# A nanobody interface with a histidine triad protein

The target was a histidine triad (HIT) family protein from Myceligenerans, possibly a single domain of it. The modelled site consisted mostly of loops, with helix and strand residues alongside, and mixed hydrophobic with charged side chains.

Target sequence: MVRTTETSTANSGEMSADCLFCKIVAGEVPVEMVAESGSAVAFKDIDPKAPVHVLVVPREHHADVSALAGTSPETLADVIALADQVASDLADGQYRLICNVGPKAGQTIFHAHAHVLAGTQLTGF

Starting nanobody sequence: QVQLQESGGGLVQAGGSLRLSCAAAGRTSSIKTVGWFRQAPGKEREFVGTMPFLLDYEYYADSVKGRFIISRDNAKNTVYLQMNSLKPEDTAVYYCAAVKNPYMLKGDFDYWGQGTQVTVSS

Co-folded model of the target and the binder:
């Protein structure tokens, strides 16, 4: 893996000192944990957009779900499974799963994560 | 819609301390994170530190970690930068900045103050 002159969030499998989600996984930043698995954690979003809004985050740092899928598809499957469990436990198992890839798509934290939105009628596309 | 005003800059001897204030006015309820930046003459703007309001956490550049402390007085809509053990290399115009993203540690901010000069003499 080639380092750039910027701090790179594309370094797969490494904790990034600038990454808030790595710090959450490490226990440095307190959040309301909801569930966890071998390779992922789930915590409530601190600024929720739905009655249930949970972030599901792999423990290892990958810049986005595209990088995660290419590097560790079993971890991606675990993220999805944990999201489904969260929706079943906190809602009625009906949820929208959103993974933003890239700044134009609304990604602002470059550690792969999935949003679980549930607990209300969600607007269509 | 958000106005930020820094104050508290000035001249200080190396080893001294100074506290900057960033007062926010306008539609401040949408602001979730405040940061501090600085720019020395002829240099690019440099990240100093951030405080996401909804987290009990502050994040600092390595060059200031352990010397600078960000704090907030929510009742006054004011964020502070306490600068200790100042060095001549800390001489710069200091800016506060604000953003709606509650998870921002390092990144692009939407609203900026006018800046306040800090000069550290050797």
């Amino acid at each position: 893996m080639v380092r750039t002159t910027e701090t790179s969030t594309a370094n797969s499998g490494e904790m990034s000192a600038d990454c808030l989600f790595c710090k959450i996984v490490a226990g440095e930043v307190p959040v309301e944990m909801v569930a966890e698995s071998g390779s992922a954690v789930a915590f409530k979003d601190i600024d929720p957009k739905a009655p249930v809004h949970v972030l599901v985050v792999p423990r290892e740092h990958h810049a986005d779900v595209s990088a995660l899928a290419g590097t560790s598809p079993e971890t991606l499957a675990d993220v999805i499974a944990l999201a489904d469990q969260v929706a079943s436990d906190l809602a009625d198992g009906q949820y929208r799963l959103i993974c933003n890839v890239g700044p134009k798509a609304g990604q602002t934290i470059f550690h792969a994560h999935a949003h679980v939105l549930a607990g209300t009628q969600l607007t269509g596309f | 819609q958000v106005q930020l005003q820094e104050s508290g800059g000035g001249l200080v001897q190396a080893g001294g301390s100074l506290r900057l204030s960033c007062a926010a006015a306008g539609r401040t309820s949408s602001i979730k994170t405040v940061g501090w930046f600085r720019q020395a003459p002829g240099k690019e703007r440099e990240f100093v530190g951030t405080m996401p309001f909804l987290l009990d956490y502050e994040y600092y550049a390595d060059s200031v970690k352990g010397r600078f402390i960000i704090s907030r007085d929510n009742a006054k809509n004011t964020v502070y930068l306490q600068m200790n053990s100042l060095k001549p290399e800390d001489t710069a115009v200091y800016y506060c900045a604000a953003v709606k993203n509650p998870y921002m540690l390092k990144g692009d901010f939407d609203y900026w103050g006018q800046g306040t000069q800090v000069t550290v003499s050797s």

All structures and changes in binding described here were computed, not measured. Numbering runs sequentially along each chain and follows no antibody scheme. Each design was compared with its parent, the best design up to that point.

## The CDR3 loop and its CDR2 neighbours

The first design combined p.Tyr57His and p.Tyr103Phe. Binder Tyr57 had touched target Lys23 and Val29, hydrogen-bonding to the lysine. Binder Tyr103 had nestled among target Leu20, Phe21, Ile46, Leu55 and Ile109, hydrogen-bonding to Asp45 and the Ile46 backbone. Predicted binding after these replacements was weaker. No reliable pose emerged, but phenylalanine lacks the hydroxyl that probably anchored the ring.

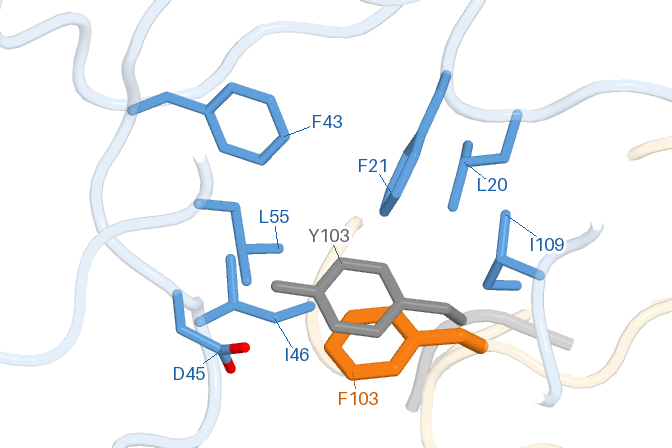
The p.Tyr103Phe replacement is overlaid on the parent pose, old side chain gray and new orange, with target residues including Phe21, Asp45 and Ile46 in blue. These views use one predicted model apiece and draw its polar contacts as dashes; a bond that most other predictions lack is treated as absent in the text.

Next, p.Asn101Leu and p.Pro102Arg replaced an asparagine hydrogen-bonded to target Thr108 and a proline resting on target Ile46. When introduced, they were predicted to weaken binding. The new contacts were uncertain; losing either the amide or proline's rigidity may have unsettled CDR3.

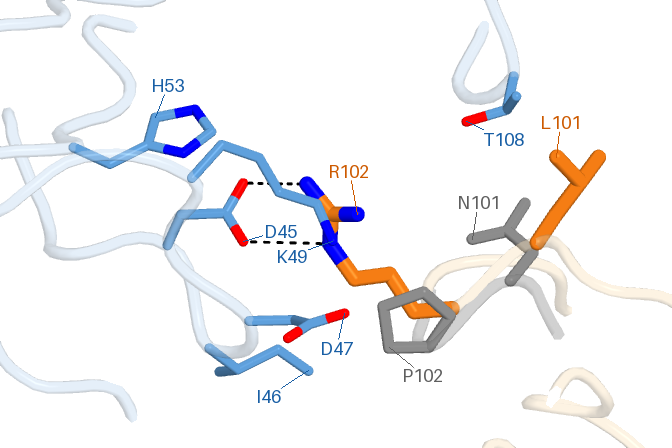
Replacements p.Asn101Leu and p.Pro102Arg appear with target Ile46, Asp47 and Thr108.

The pair p.Val99Ser and p.Asn101Ile changed a valine without stable target contacts and, again, the partner of target Thr108. It hurt predicted binding. The nanobody could not be placed reliably, perhaps because isoleucine, like leucine, offers no side-chain hydrogen bond.

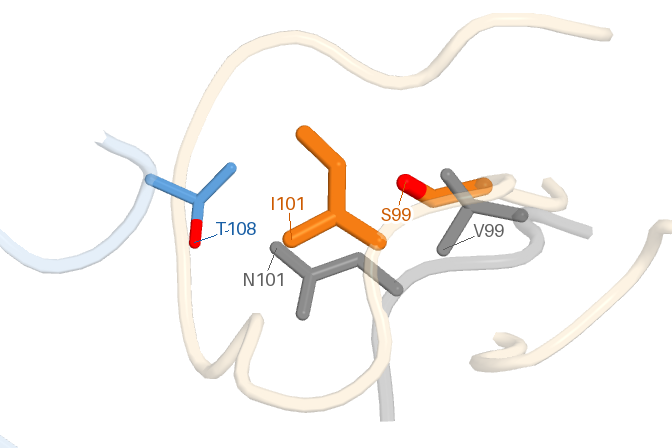
Replacements p.Val99Ser and p.Asn101Ile appear with target Thr108.

Both residues changed by p.Pro102Leu and p.Tyr103Asn had lain against target Ile46. The net prediction was poorer binding. The pose was unresolved, but asparagine, although polar, was probably too short to stand in for tyrosine.

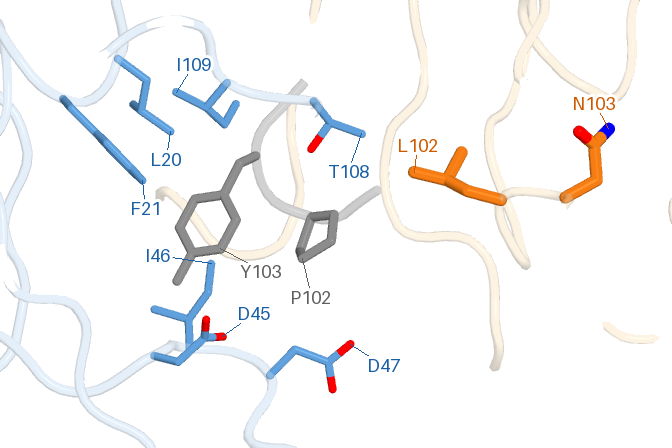
Replacements p.Pro102Leu and p.Tyr103Asn are overlaid on the parent pose with target Phe21, Asp45 and Ile46.

Another design paired p.Leu55Arg with p.Tyr103Leu. Binder Leu55 had touched target Leu20, Val29 and Ile46, partly sharing the tyrosine's surface. Modelled binding after the change was weaker. No dependable geometry resulted; a charge on this nonpolar patch and the missing ring were both plausible causes.

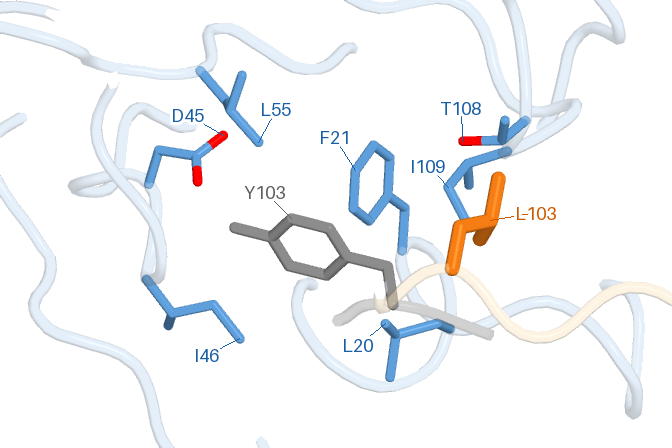
Replacement p.Tyr103Leu is overlaid on the parent pose with target Leu20, Phe21 and Ile46.

The p.Tyr103Leu replacement recurred with p.Leu105Met, where leucine had contacted target Leu20 and Lys23. With both introduced, binding was expected to weaken. Placement was doubtful, though hydrophobicity alone seemed insufficient at position 103.

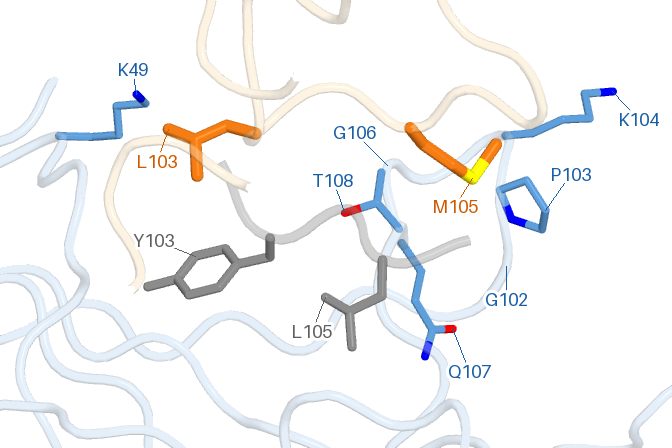
Replacements p.Tyr103Leu and p.Leu105Met are overlaid on the parent pose with target Lys49, Gln107 and Thr108.

Together, p.Leu55Thr, p.Tyr59Trp and p.Tyr103Ile altered neighbours of target Ile46 and also binder Tyr59, which had hydrogen-bonded to target Asp18 and touched Lys23. They impaired computed binding. Without a trustworthy pose, lost hydroxyl bonds and reduced hydrophobic packing remained equally possible explanations.

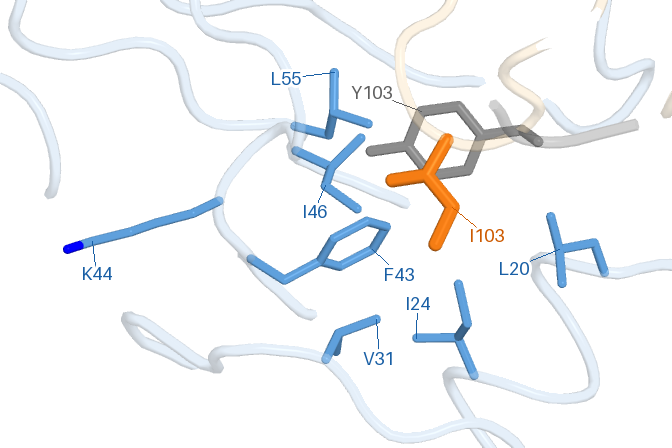
Replacement p.Tyr103Ile appears with target Leu20, Ile24, Phe43 and Ile46.

The replacements p.Leu54Phe and p.Tyr103Trp enlarged side chains that had each met target Ile46. On balance, predicted binding was poorer. The complex was ill defined; tryptophan, though aromatic, may have been unable to reproduce tyrosine's fit and hydrogen bonds. The starting nanobody remained the parent.

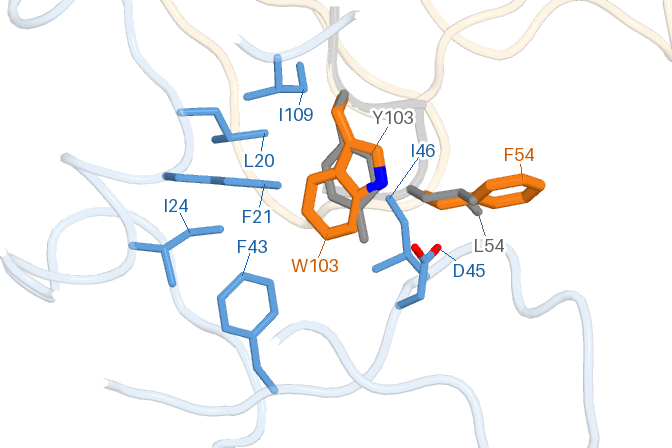
Replacements p.Leu54Phe and p.Tyr103Trp appear with target Phe21, Phe43 and Ile46.

## Position 57 and the polar contacts

In p.Tyr57Trp with p.Lys106Arg, the tyrosine had lain against target Lys23 and Val29, and the lysine had formed a salt bridge with target Asp18. Predicted binding after these replacements was stronger, and both were carried forward. Trp57 gave up the hydrogen bond to Lys23 but extended its packing to target Leu20 and Pro30, while Arg106 kept the salt bridge. Broader nonpolar coverage may have helped, although the replacements were not tested separately.

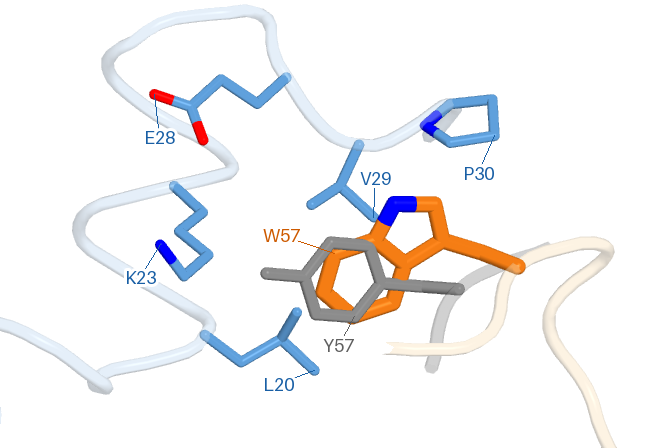
Replacement p.Tyr57Trp appears with target Leu20, Lys23, Val29 and Pro30.

Then p.Trp57Val and p.Asn101Tyr exchanged that tryptophan and the asparagine, which in this parent bonded to target Thr108 and touched Ile109. Their introduction was predicted to weaken binding greatly. No pose was credible; valine probably covered too little surface, and tyrosine may have crowded the target loop.

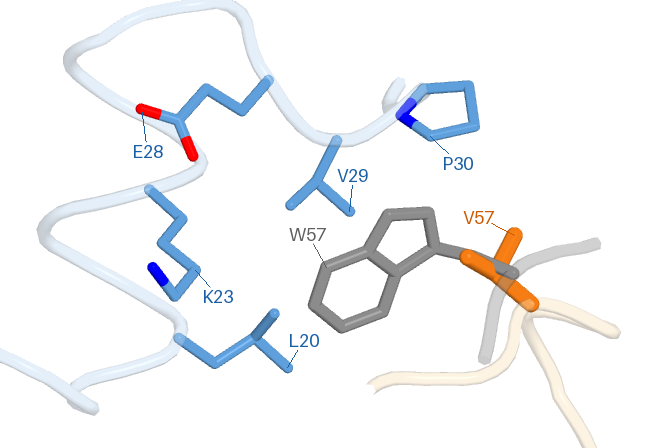
Replacement p.Trp57Val is overlaid on the parent pose with target Leu20, Val29 and Pro30.

The set p.Ser29Phe, p.Lys32Gly and p.Trp57Tyr changed a CDR1 serine without lasting contacts, a lysine salt-bridged to target Asp47, and the same tryptophan. It severely hurt modelled binding. The pose became uncertain, and since Tyr57 had been accommodated originally, the CDR1 changes probably contributed.

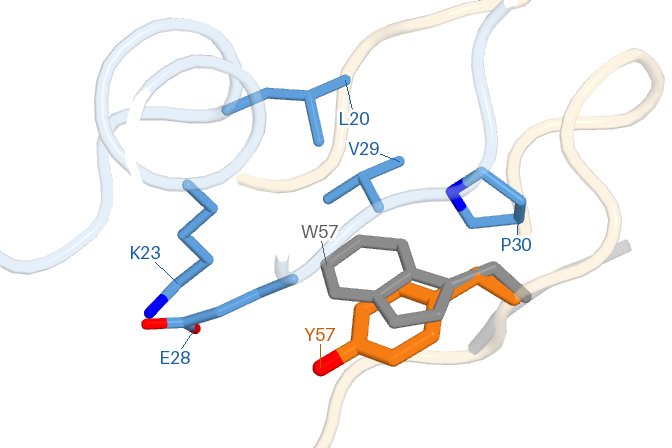
Replacement p.Trp57Tyr is overlaid on the parent pose with target Lys23, Val29 and Pro30.

## In and around the CDR2 and CDR3 contacts

For p.Phe53Leu and p.Met104Gln, the phenylalanine had made no consistent target contact and the methionine had only grazed target Ile109. The result was improved predicted binding, and this design became the parent. Leu53 likewise lacked steady contacts, Gln104 still brushed Ile109, and binder Leu55 lost its contact with target Val29. The contacts did not explain the gain.

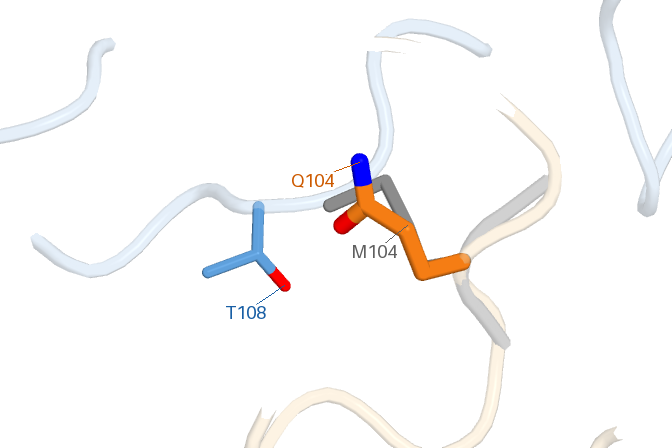
Replacement p.Met104Gln appears with target Thr108.

Next came p.Leu55Ala and p.Pro102Leu. Both original residues had rested on target Ile46, and the proline also on Asp47. Computed binding afterwards was far weaker. No clear arrangement was found; the truncated side chain and a looser CDR3 may have left Ile46 poorly covered.

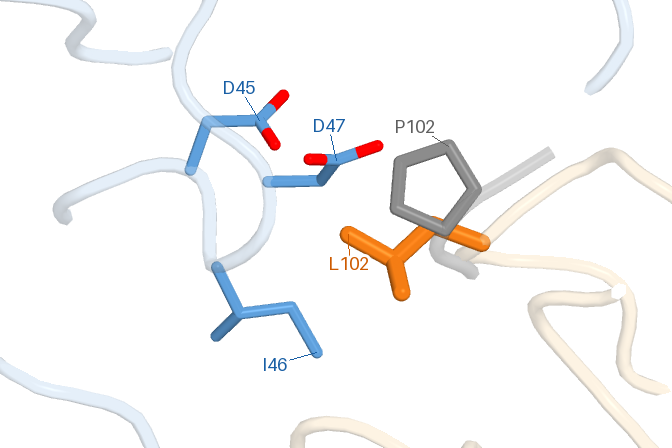
Replacement p.Pro102Leu appears with target Asp45, Ile46 and Asp47.

The combination p.Pro52Asn, p.Glu58Thr and p.Val99Asp involved only residues without persistent target contacts. Once introduced, it was predicted to improve binding and was retained. Asn52 lightly touched target Ile46, Thr58 and Asp99 made no stable contacts, and binder Trp57 ceased packing against target Lys23. These shifts offered little explanation, although a change in loop conformation was conceivable.

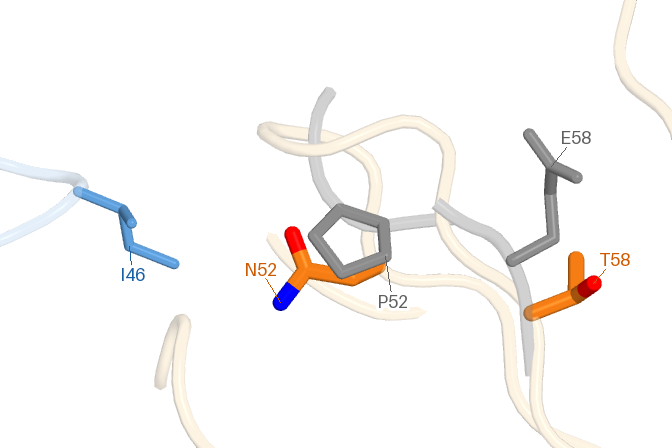
Replacements p.Pro52Asn and p.Glu58Thr appear with target Ile46.

With p.Gln104Tyr and p.Leu105Asn, the glutamine by then had no regular partner, whereas the leucine lay against target Asp18, Leu20 and Lys23. The pair greatly harmed predicted binding. New contacts could not be assigned, but polar asparagine would plausibly suit Leu20 poorly.

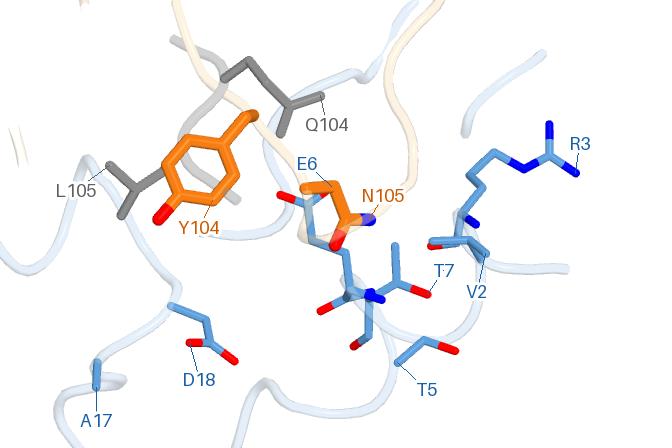
Replacements p.Gln104Tyr and p.Leu105Asn are overlaid on the parent pose with target residues including Ala17 and Asp18.

In p.Asn101Tyr with p.Asp108Tyr, the asparagine had hydrogen-bonded to target Thr108, while binder Asp108 had no sustained contact. The overall prediction was much poorer binding. The pose was again unreliable, as in every design replacing Asn101, suggesting a preference for its small amide.

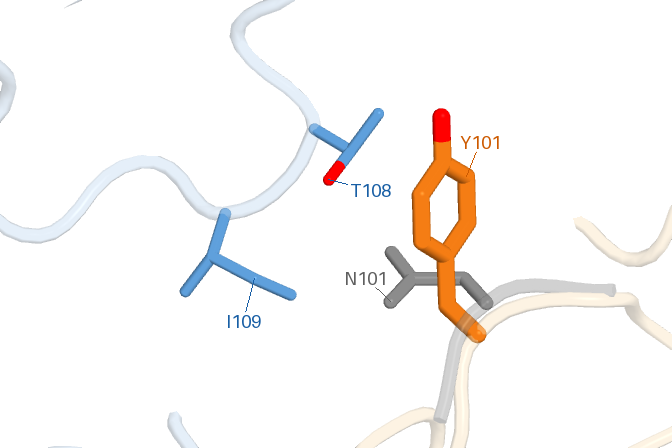
Replacement p.Asn101Tyr is overlaid on the parent pose with target Thr108 and Ile109.

## The interface as a whole

The best design carried p.Pro52Asn, p.Phe53Leu, p.Tyr57Trp, p.Glu58Thr, p.Val99Asp, p.Met104Gln and p.Lys106Arg. Its interface was confidently modelled, and its predicted binding was far better than that of the starting nanobody.

Its sequence was: QVQLQESGGGLVQAGGSLRLSCAAAGRTSSIKTVGWFRQAPGKEREFVGTMNLLLDWTYYADSVKGRFIISRDNAKNTVYLQMNSLKPEDTAVYYCAADKNPYQLRGDFDYWGQGTQVTVSS

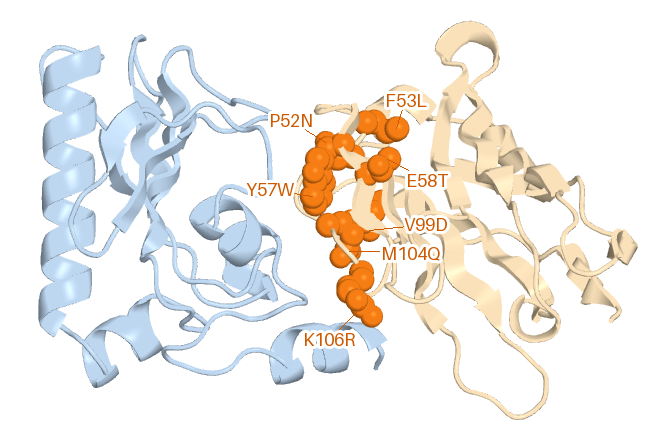
The whole complex shows the target in pale blue, the binder in pale orange and the side chains differing from the start as orange spheres.

The predictions favored an interface centred on binder Tyr103, with its ring among target Leu20, Phe21, Ile24, Phe43, Ile46, Leu55 and Ile109, and hydrogen bonds to Asp45 and the Ile46 backbone. Elsewhere in CDR3, they favored the amide of Asn101 for target Thr108, rigid Pro102 against Ile46, nonpolar Leu105 against Leu20, and a positive charge at position 106 for Asp18.

In CDR2, they favored leucines at 54 and 55 over target Ile46, Tyr59 against Lys23, and a large aromatic at 57, where tryptophan covered target Leu20, Val29 and Pro30 and hydrogen-bonded to the Glu28 backbone. Binder positions with little direct contact (52, 53, 58, 99 and 104) left room for some variation.

The predictions argued against replacing binder Asn101, Pro102 or Tyr103, shrinking position 57, putting small or polar residues at 55, or putting a polar one at 105. Because every design combined replacements, these preferences for individual positions remained inferences.